Biochemist: Our target comes from HypBA2, a beta-L-arabinobiosidase of Bifidobacterium longum subsp. longum. The site is a patch of strands and neighbouring loops.

The target sequence is: TNVDSASKSTTNVAKDADVTGTTYAEKDTNYPAKNAVDGKTVMESFWGTKGSENKTDTLNIKFKDGKQKIDDIRLYFYQSSSSQTISGYAEPANYKLEYQKDDGTWAPIADQVRTPNYAGANYNRIQFTPVETTTIRVTFTPQAGMAVGVKEIEAYNT

The starting antibody Fv is: VH: QVQLVQSGAEVKKPGASVKVSCKAFGYTFTGHYLHWVRQAPGQGLEWVGWINPNSGDTNYAQKFQGRVTMTRDTSISTAYMELSRLRSDDTAVYYCARVRWGYDSFDIWGQGTMVTVSS VL: DIQMTQSPSSVSASVGDRVTIACRASQSISSYLNWYQQRPGKAPQLLIYAASSLQSGVPSRFSGSGSGTDFTLTINSLQPEDFATYYCQQSYYTPWTFGGGTKLEIK

Here is the predicted structure of the unmutated complex.
Amino acid sequence: TNVDSASKSTTNVAKDADVTGTTYAEKDTNYPAKNAVDGKTVMESFWGTKGSENKTDTLNIKFKDGKQKIDDIRLYFYQSSSSQTISGYAEPANYKLEYQKDDGTWAPIADQVRTPNYAGANYNRIQFTPVETTTIRVTFTPQAGMAVGVKEIEAYNT
Amino acid sequence: QVQLVQSGAEVKKPGASVKVSCKAFGYTFTGHYLHWVRQAPGQGLEWVGWINPNSGDTNYAQKFQGRVTMTRDTSISTAYMELSRLRSDDTAVYYCARVRWGYDSFDIWGQGTMVTVSS
Amino acid sequence: DIQMTQSPSSVSASVGDRVTIACRASQSISSYLNWYQQRPGKAPQLLIYAASSLQSGVPSRFSGSGSGTDFTLTINSLQPEDFATYYCQQSYYTPWTFGGGTKLEIK
Repeated sequence: TNVDSASKSTTNVAKDADVTGTTYAEKDTNYPAKNAVDGKTVMESFWGTKGSENKTDTLNIKFKDGKQKIDDIRLYFYQSSSSQTISGYAEPANYKLEYQKDDGTWAPIADQVRTPNYAGANYNRIQFTPVETTTIRVTFTPQAGMAVGVKEIEAYNT
Repeated sequence: QVQLVQSGAEVKKPGASVKVSCKAFGYTFTGHYLHWVRQAPGQGLEWVGWINPNSGDTNYAQKFQGRVTMTRDTSISTAYMELSRLRSDDTAVYYCARVRWGYDSFDIWGQGTMVTVSS
Repeated sequence: DIQMTQSPSSVSASVGDRVTIACRASQSISSYLNWYQQRPGKAPQLLIYAASSLQSGVPSRFSGSGSGTDFTLTINSLQPEDFATYYCQQSYYTPWTFGGGTKLEIK
């Protein structure tokens, strides 16, 4: 019996989202942006920015089912460890969450409560005043000398 | 109450170093980045850099690279900024400021520390 | 680096007036634009974050607008305590940069 599916009260609307518009999606075919929305958080399935010369990189998430009401985002970062074969990844120094308004412009998500407050090494939960949107994007500033790996981004209406 | 309290004014000679402290009250010190911003007399605000108090990681404006060191002591919720090889144009009020998540704004500022560099 | 240009550099106005201060970024900063008030001899204080959101405790006579590159701060019905210098600041990416400031003088 699969307990994970039976125990959740909300749907992850970011799963299998359209990631077109992501700034470094196609330059590293081993770690493409689609890995951040494939529902896998326990595998080395991540979007990776190693090799990017951009000061920041943006992950763009257009929900497959159109406009959604969300109030809860979960971000899972990949970080390299002594036992990992993939090196040079650490959580970002900063990440910015935005949603697309009906007129096509972007706004920061308001009233964020982050757990932890700064970018946590693996799991991050961001709760906020609900927004209705088709698309979110997250812009990452890497730590000096490191790249950003995103294992998964999830979005819920809780 | 949430606040940042800085050390007192300093008078230094060119070539010396100064270390300014910033003690946090009323919030979880390691949960917010601290930035340092300075203001020369009669001038605008200039960003110096930031420290992540949890990890100790830092990022400095290019202008200060090699002369500034930002540190912290998490046991006493205190951040420090040390500026070396002081010049007369380093005369300024130095502020520490807390970054609020998600909006990336300076929601709490220290009272400022005047550093005067004169020969 | 992102350059922030504020105008005017100073304004002289009377109590009760409406004042508008402009801030322009050299490239798009989305809505990552903050406004600070600095009274003489005091540290800056956050007024507006995310271009248009009022910081807790800030009077409703203050408002912000704009996105992308062009932003404004508006003070409706100017009060004596509003005599200060106002700074815009982008937090889109480092180095975080400030506008040159606008000194508001009350006649």

Structural biologist: All structures and outcomes here are predictions, with no affinity measurements behind them. H: and L: mark the binder's heavy and light chains, each numbered sequentially; unprefixed residues are the target's.

Biochemist: The first trial is H:Tyr33Ala/L:Thr94Tyr, from a start with no reliable pose to show contacts. Should I expect a boost in binding?

Structural biologist: Yes, a large boost is likely, making this the running best. L:Tyr94 rests against Thr141, while H:Ala33 has no lasting contact. This trial alone cannot separate the swaps.

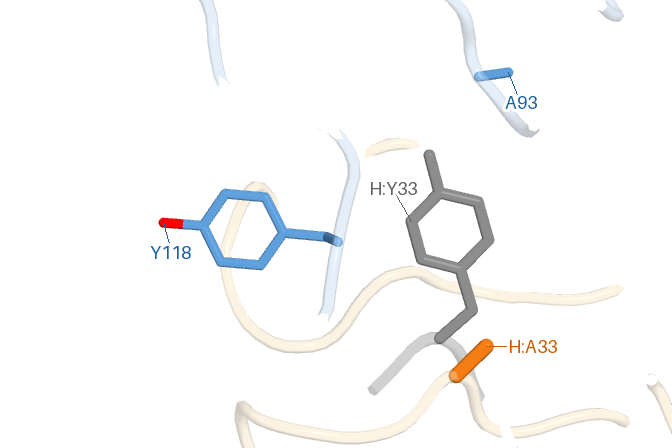
H:Tyr33Ala with Ala93 and Tyr118, showing the old side chain in gray, the new in orange and target residues in blue. In every panel, a dashed line is a polar contact in that particular model; a bond that most other predictions lack is treated as absent in the text.

Biochemist: Rate H:Ala33Phe/H:Ser105Ala/L:Tyr94Thr, where only L:Tyr94 has a steady partner, Thr141: helps, hurts, or neutral?

Structural biologist: It hurts badly in the prediction, leaving no trustworthy pose. Restoring a ring at H:33 or losing the Thr141 contact could be responsible.

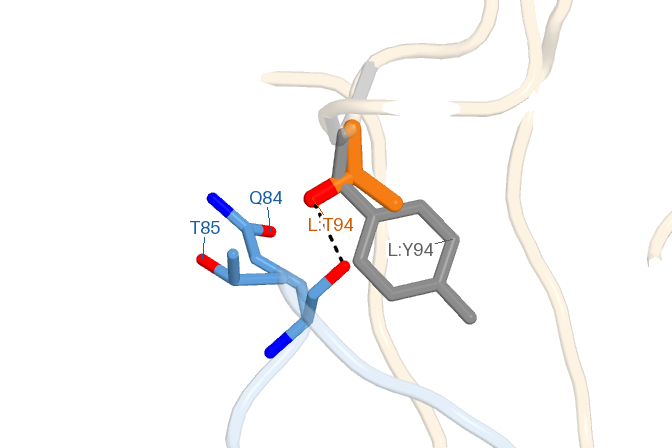
L:Tyr94Thr with Gln84 and Thr85, the old binder overlaid on the new pose.

Biochemist: At those same positions, is H:Ala33Asp/H:Ser105Ala/L:Tyr94Thr predicted to bind more tightly than the running best?

Structural biologist: No, predicted binding is essentially unchanged, so the running best stays. None of the three holds a contact, though H:Trp101 now meets Arg114. Only H:33 differs from the previous variant, which suggests that an aromatic ring there obstructs docking while smaller side chains fit.

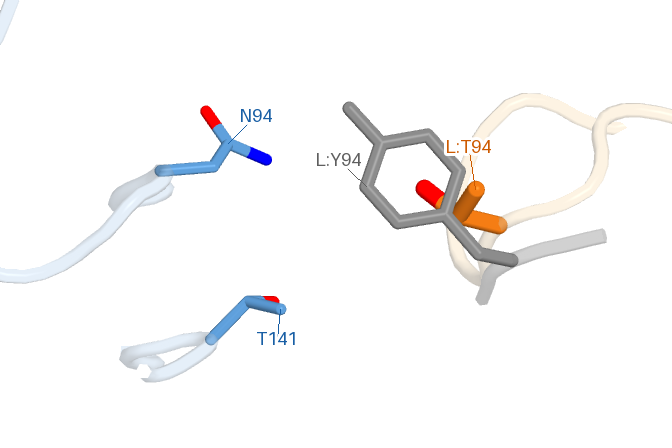
L:Tyr94Thr with Asn94 and Thr141.

Biochemist: In CDR-L3, L:Tyr92 lies against Lys96. Would L:Tyr92Trp likely compromise the binder's hold?

Structural biologist: Unlikely; the modelled hold tightens, and the swap is kept. Tryptophan retains Lys96 and adds Thr139, probably because its larger ring covers more of the strand surface.

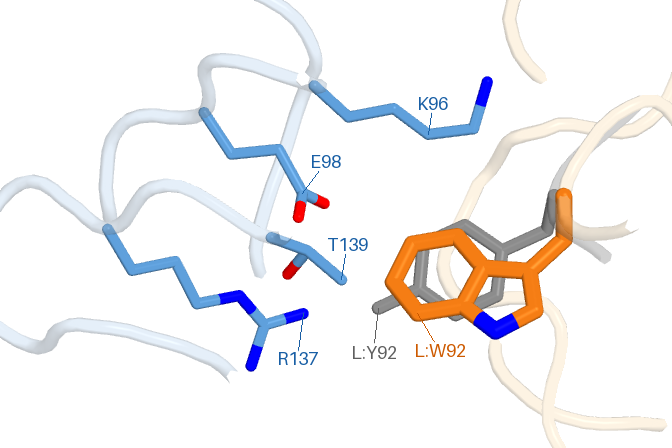
L:Tyr92Trp with Lys96, Glu98, Arg137 and Thr139.

Biochemist: Next is H:Thr30Asn/H:Tyr103Lys/L:Ser30Asp. The H:Thr30 backbone hydrogen-bonds to Tyr118, and L:Ser30 to Glu98; H:Tyr103 touches Ala110 and bonds to Asp111's backbone. Is this harmful or helpful to the complex?

Structural biologist: Very harmful, by prediction, and no dependable pose remains. Aspartate may repel Glu98, and lysine lacks tyrosine's flat packing surface, but the blame cannot be divided.

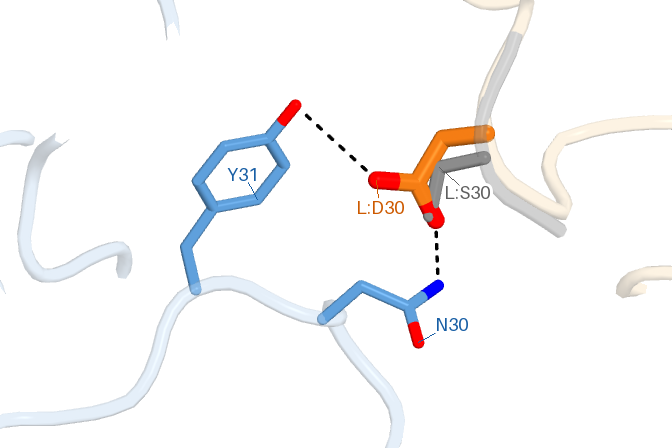
L:Ser30Asp with the target's Asn30 and Tyr31, the old binder overlaid on the new pose.

Biochemist: H:Asn59Tyr/H:Ser105Ala/L:Gln27Glu/L:Ser53Arg replaces four residues without stable target contacts. Should I expect it to boost binding?

Structural biologist: Yes, a boost is expected, and all four carry forward. H:Tyr59 in CDR-H2 settles against Ala93, while L:Glu27 grazes Lys55 and L:Arg53 brushes Ala110. The added ring packing may help, though no swap is isolated.

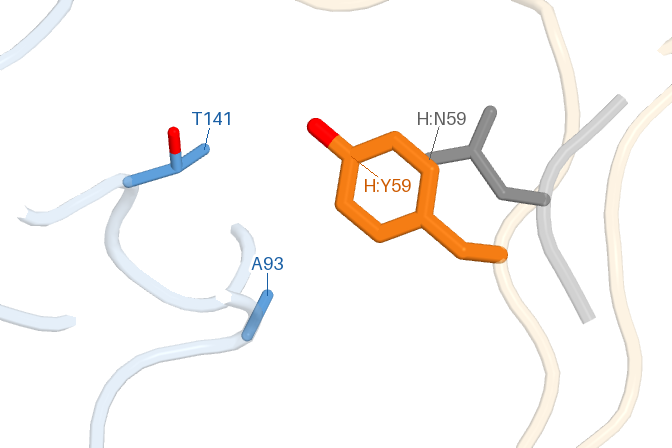
H:Asn59Tyr with Ala93 and Thr141.

Biochemist: L:Tyr93 in CDR-L3 contacts Lys55, Thr56 and Thr141. How would you rate L:Tyr93Gln?

Structural biologist: It helps predicted binding and joins the running best. Glutamine keeps only Lys55, but framework residue L:Asp1 gains a salt bridge to that lysine. The slimmer side chain may let the charges approach.

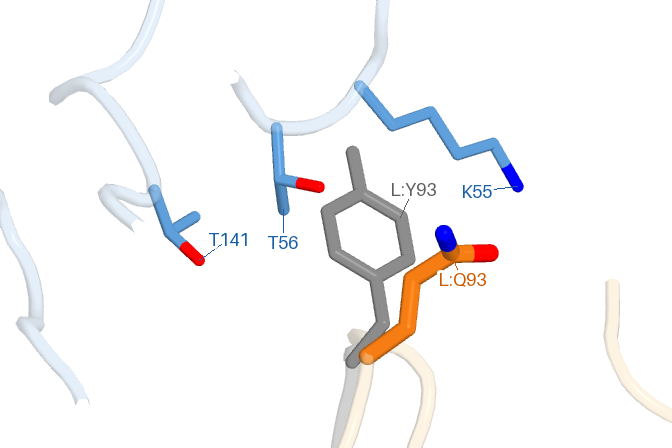
L:Tyr93Gln with Lys55, Thr56 and Thr141.

Biochemist: In CDR-H3, H:Trp101 leans on Asn117 and Tyr118, and H:Gly102 skims Gln112 and Arg114. Does H:Trp101Phe/H:Gly102Tyr bind more tightly in the model?

Structural biologist: No; computed binding is far weaker. H:Phe101 keeps Asn117 but loses Tyr118, while H:Tyr102 meets Asp111 and Gln112. The loop may need tryptophan's breadth, glycine's backbone freedom, or both.

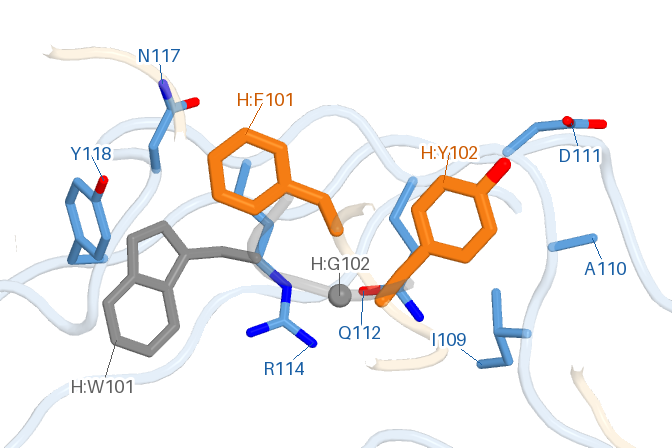
H:Trp101Phe/H:Gly102Tyr with target residues including Asp111, Gln112, Arg114, Asn117 and Tyr118.

Biochemist: H:Asn54 just reaches Tyr118, H:Tyr59 sits on Ala93, and L:Gln93 on Lys55. Would H:Asn54Tyr/H:Tyr59Asn/L:Gln93Tyr likely compromise the hold?

Structural biologist: Yes, severely, the prediction says. H:Tyr54 presses against Tyr118 and L:Tyr93 against Lys55 and Thr56, but H:Asn59 loses contact and the L:Asp1 salt bridge disappears. Undoing two retained swaps could explain this without H:Tyr54 being at fault.

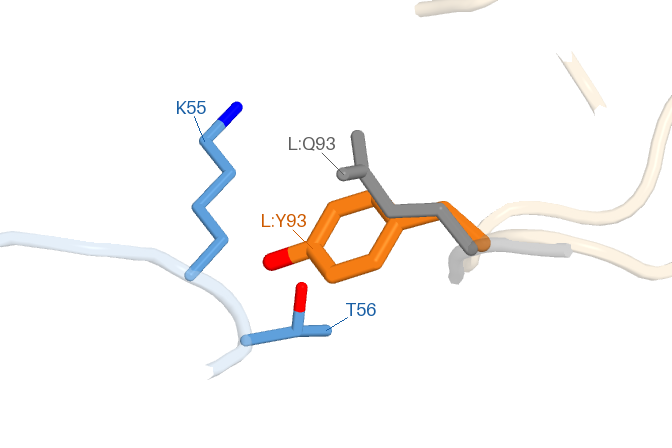
L:Gln93Tyr with Lys55 and Thr56.

Biochemist: H:Tyr59Asn/H:Asp104Glu/L:Gln93Tyr makes the same two reversions and lengthens the CDR-H3 aspartate that salt-bridges Lys96. Harmful or helpful?

Structural biologist: Harmful, with a large predicted drop. H:Glu104 only grazes Asn94 and Lys96, and H:Asn59 loses Ala93. L:Tyr93 still meets Lys55, but the L:Asp1 bridge goes, and L:Tyr94 leaves Thr141. Glutamate may be too long for the Lys96 pairing, although the reversions cloud that inference.

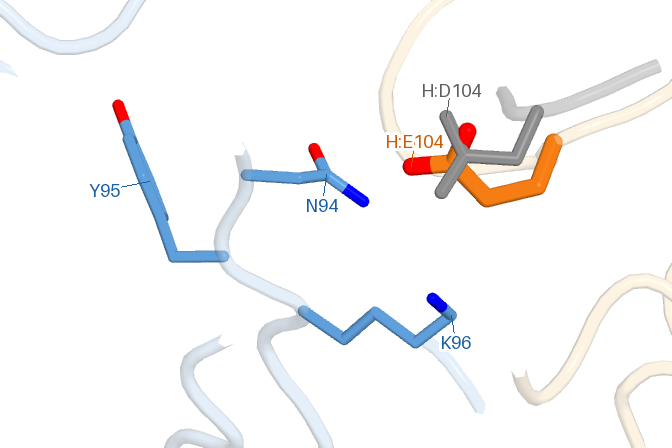
H:Asp104Glu with Asn94, Tyr95 and Lys96.

Biochemist: H:Asp57 in CDR-H2 has no regular target partner. Should I expect H:Asp57Asn to boost binding?

Structural biologist: No, expect a slight decline, so aspartate stays. Asparagine lightly touches Gln143, while H:Tyr59 slips off Ala93, which may account for the small cost.

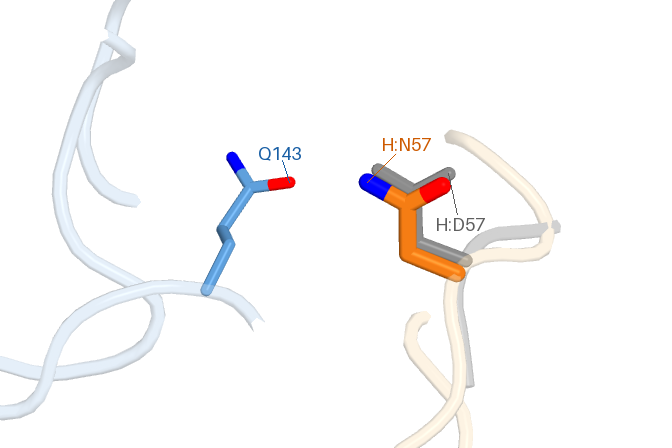
H:Asp57Asn with Gln143.

Biochemist: H:His32 in CDR-H1 hydrogen-bonds through its backbone to Tyr118. Rate H:His32Tyr: helps, hurts, or neutral?

Structural biologist: It helps in the model and is carried forward. The tyrosine makes no steady target contact, but hydrogen bonds appear from H:Asn54 to Tyr118, and from H:Arg100 and H:Tyr103 to Gln112's backbone. It may act indirectly, by positioning neighbouring loops.

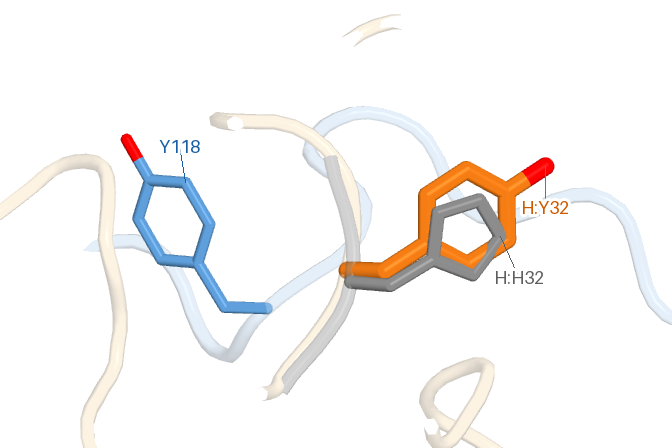
H:His32Tyr with Tyr118.

Biochemist: H:Asn54 now bonds to and rests on Tyr118, L:Ser30 bonds to Glu98, and L:Arg53 lies on Ala110. Is H:Asn54Tyr/L:Ser30Phe/L:Arg53Leu expected to bind more tightly than the running best?

Structural biologist: No; predicted binding is much weaker. H:Tyr54 touches Tyr118 without bonding, L:Phe30 meets Arg137 instead of Glu98, and L:Leu53 scarcely reaches Ala110. H:Trp101 gains Asn94 and the L:Tyr94 backbone bonds to Lys55, but both Gln112 bonds vanish, as does one from H:Asp104 to Asn94. Added hydrophobic bulk seems a poor substitute for these hydrogen bonds.

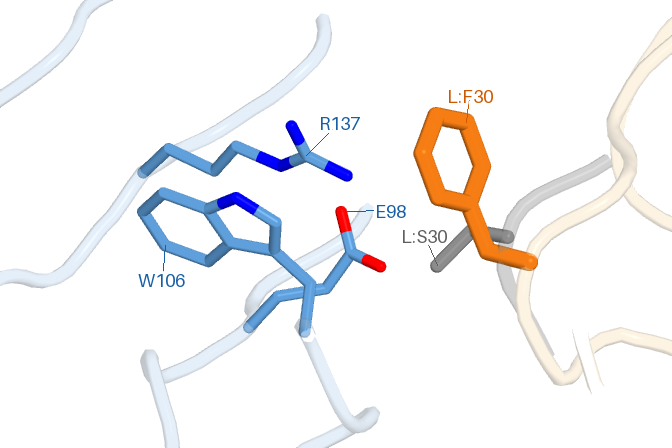
L:Ser30Phe with Glu98, Trp106 and Arg137.

Biochemist: H:Asn52 brushes Tyr118, and H:Arg100 bonds to Gln112's backbone. Is H:Asn52Phe/H:Arg100Trp harmful or helpful?

Structural biologist: Harmful, by a wide computed margin. H:Phe52 lies against Tyr118, and H:Tyr32 and H:Trp101 gain bonds to Asn117. However, H:Trp100 has no lasting contact, H:Asn54 loses Tyr118, and H:Tyr59 loses Ala93. The phenyl ring may displace H:Asn54, or losing the arginine may matter more.

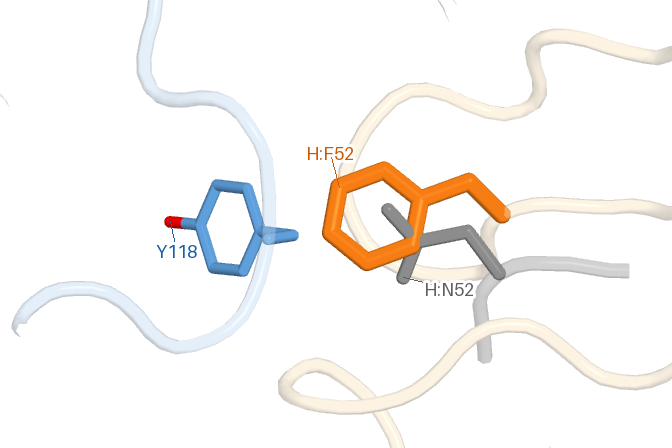
H:Asn52Phe with Tyr118.

Biochemist: Which design is best overall?

Structural biologist: The one carrying H:His32Tyr/H:Tyr33Ala/H:Asn59Tyr/H:Ser105Ala and L:Gln27Glu/L:Ser53Arg/L:Tyr92Trp/L:Tyr93Gln/L:Thr94Tyr. It is predicted to bind far better than the start, with a confidently modelled interface.

Its sequence is: VH: QVQLVQSGAEVKKPGASVKVSCKAFGYTFTGYALHWVRQAPGQGLEWVGWINPNSGDTYYAQKFQGRVTMTRDTSISTAYMELSRLRSDDTAVYYCARVRWGYDAFDIWGQGTMVTVSS VL: DIQMTQSPSSVSASVGDRVTIACRASESISSYLNWYQQRPGKAPQLLIYAASRLQSGVPSRFSGSGSGTDFTLTINSLQPEDFATYYCQQSWQYPWTFGGGTKLEIK

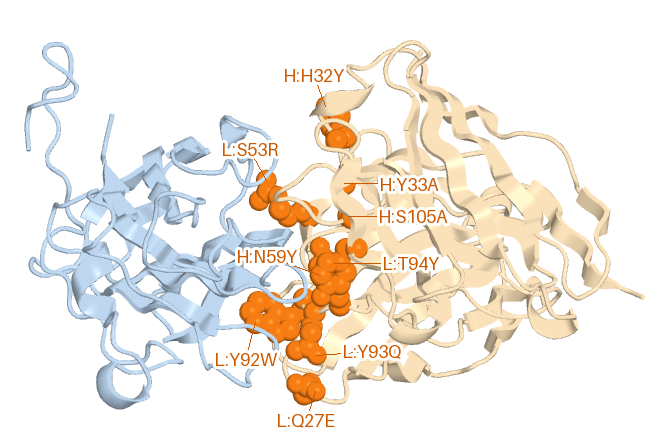
The final complex, with the target pale blue, the binder pale orange and side chains changed from the start as orange spheres.

Biochemist: So what does this target want from a binder?

Structural biologist: The predictions favor aromatic rings over its strands: L:Trp92 and L:Tyr32 on Lys96 and Glu98, H:Trp50 and H:Tyr59 on Ala93, and L:Tyr94 on Thr141. H:Trp101 covers the loop at Asn117 and Tyr118, and tyrosine at H:32 appears to help indirectly.

They also favor well-matched polar partners: H:Asp104 for Lys96, L:Ser30 for Glu98, H:Asn54 for Tyr118, H:Arg100 and H:Tyr103 for Gln112's backbone, and L:Asp1 for Lys55, with glutamine at L:93.

They argue against aromatic rings at H:33 and tyrosine at L:93. Less certainly, since those swaps come in groups, they disfavor bulk at H:102, an acid beside Glu98, and trading hydrogen-bonding residues for large rings.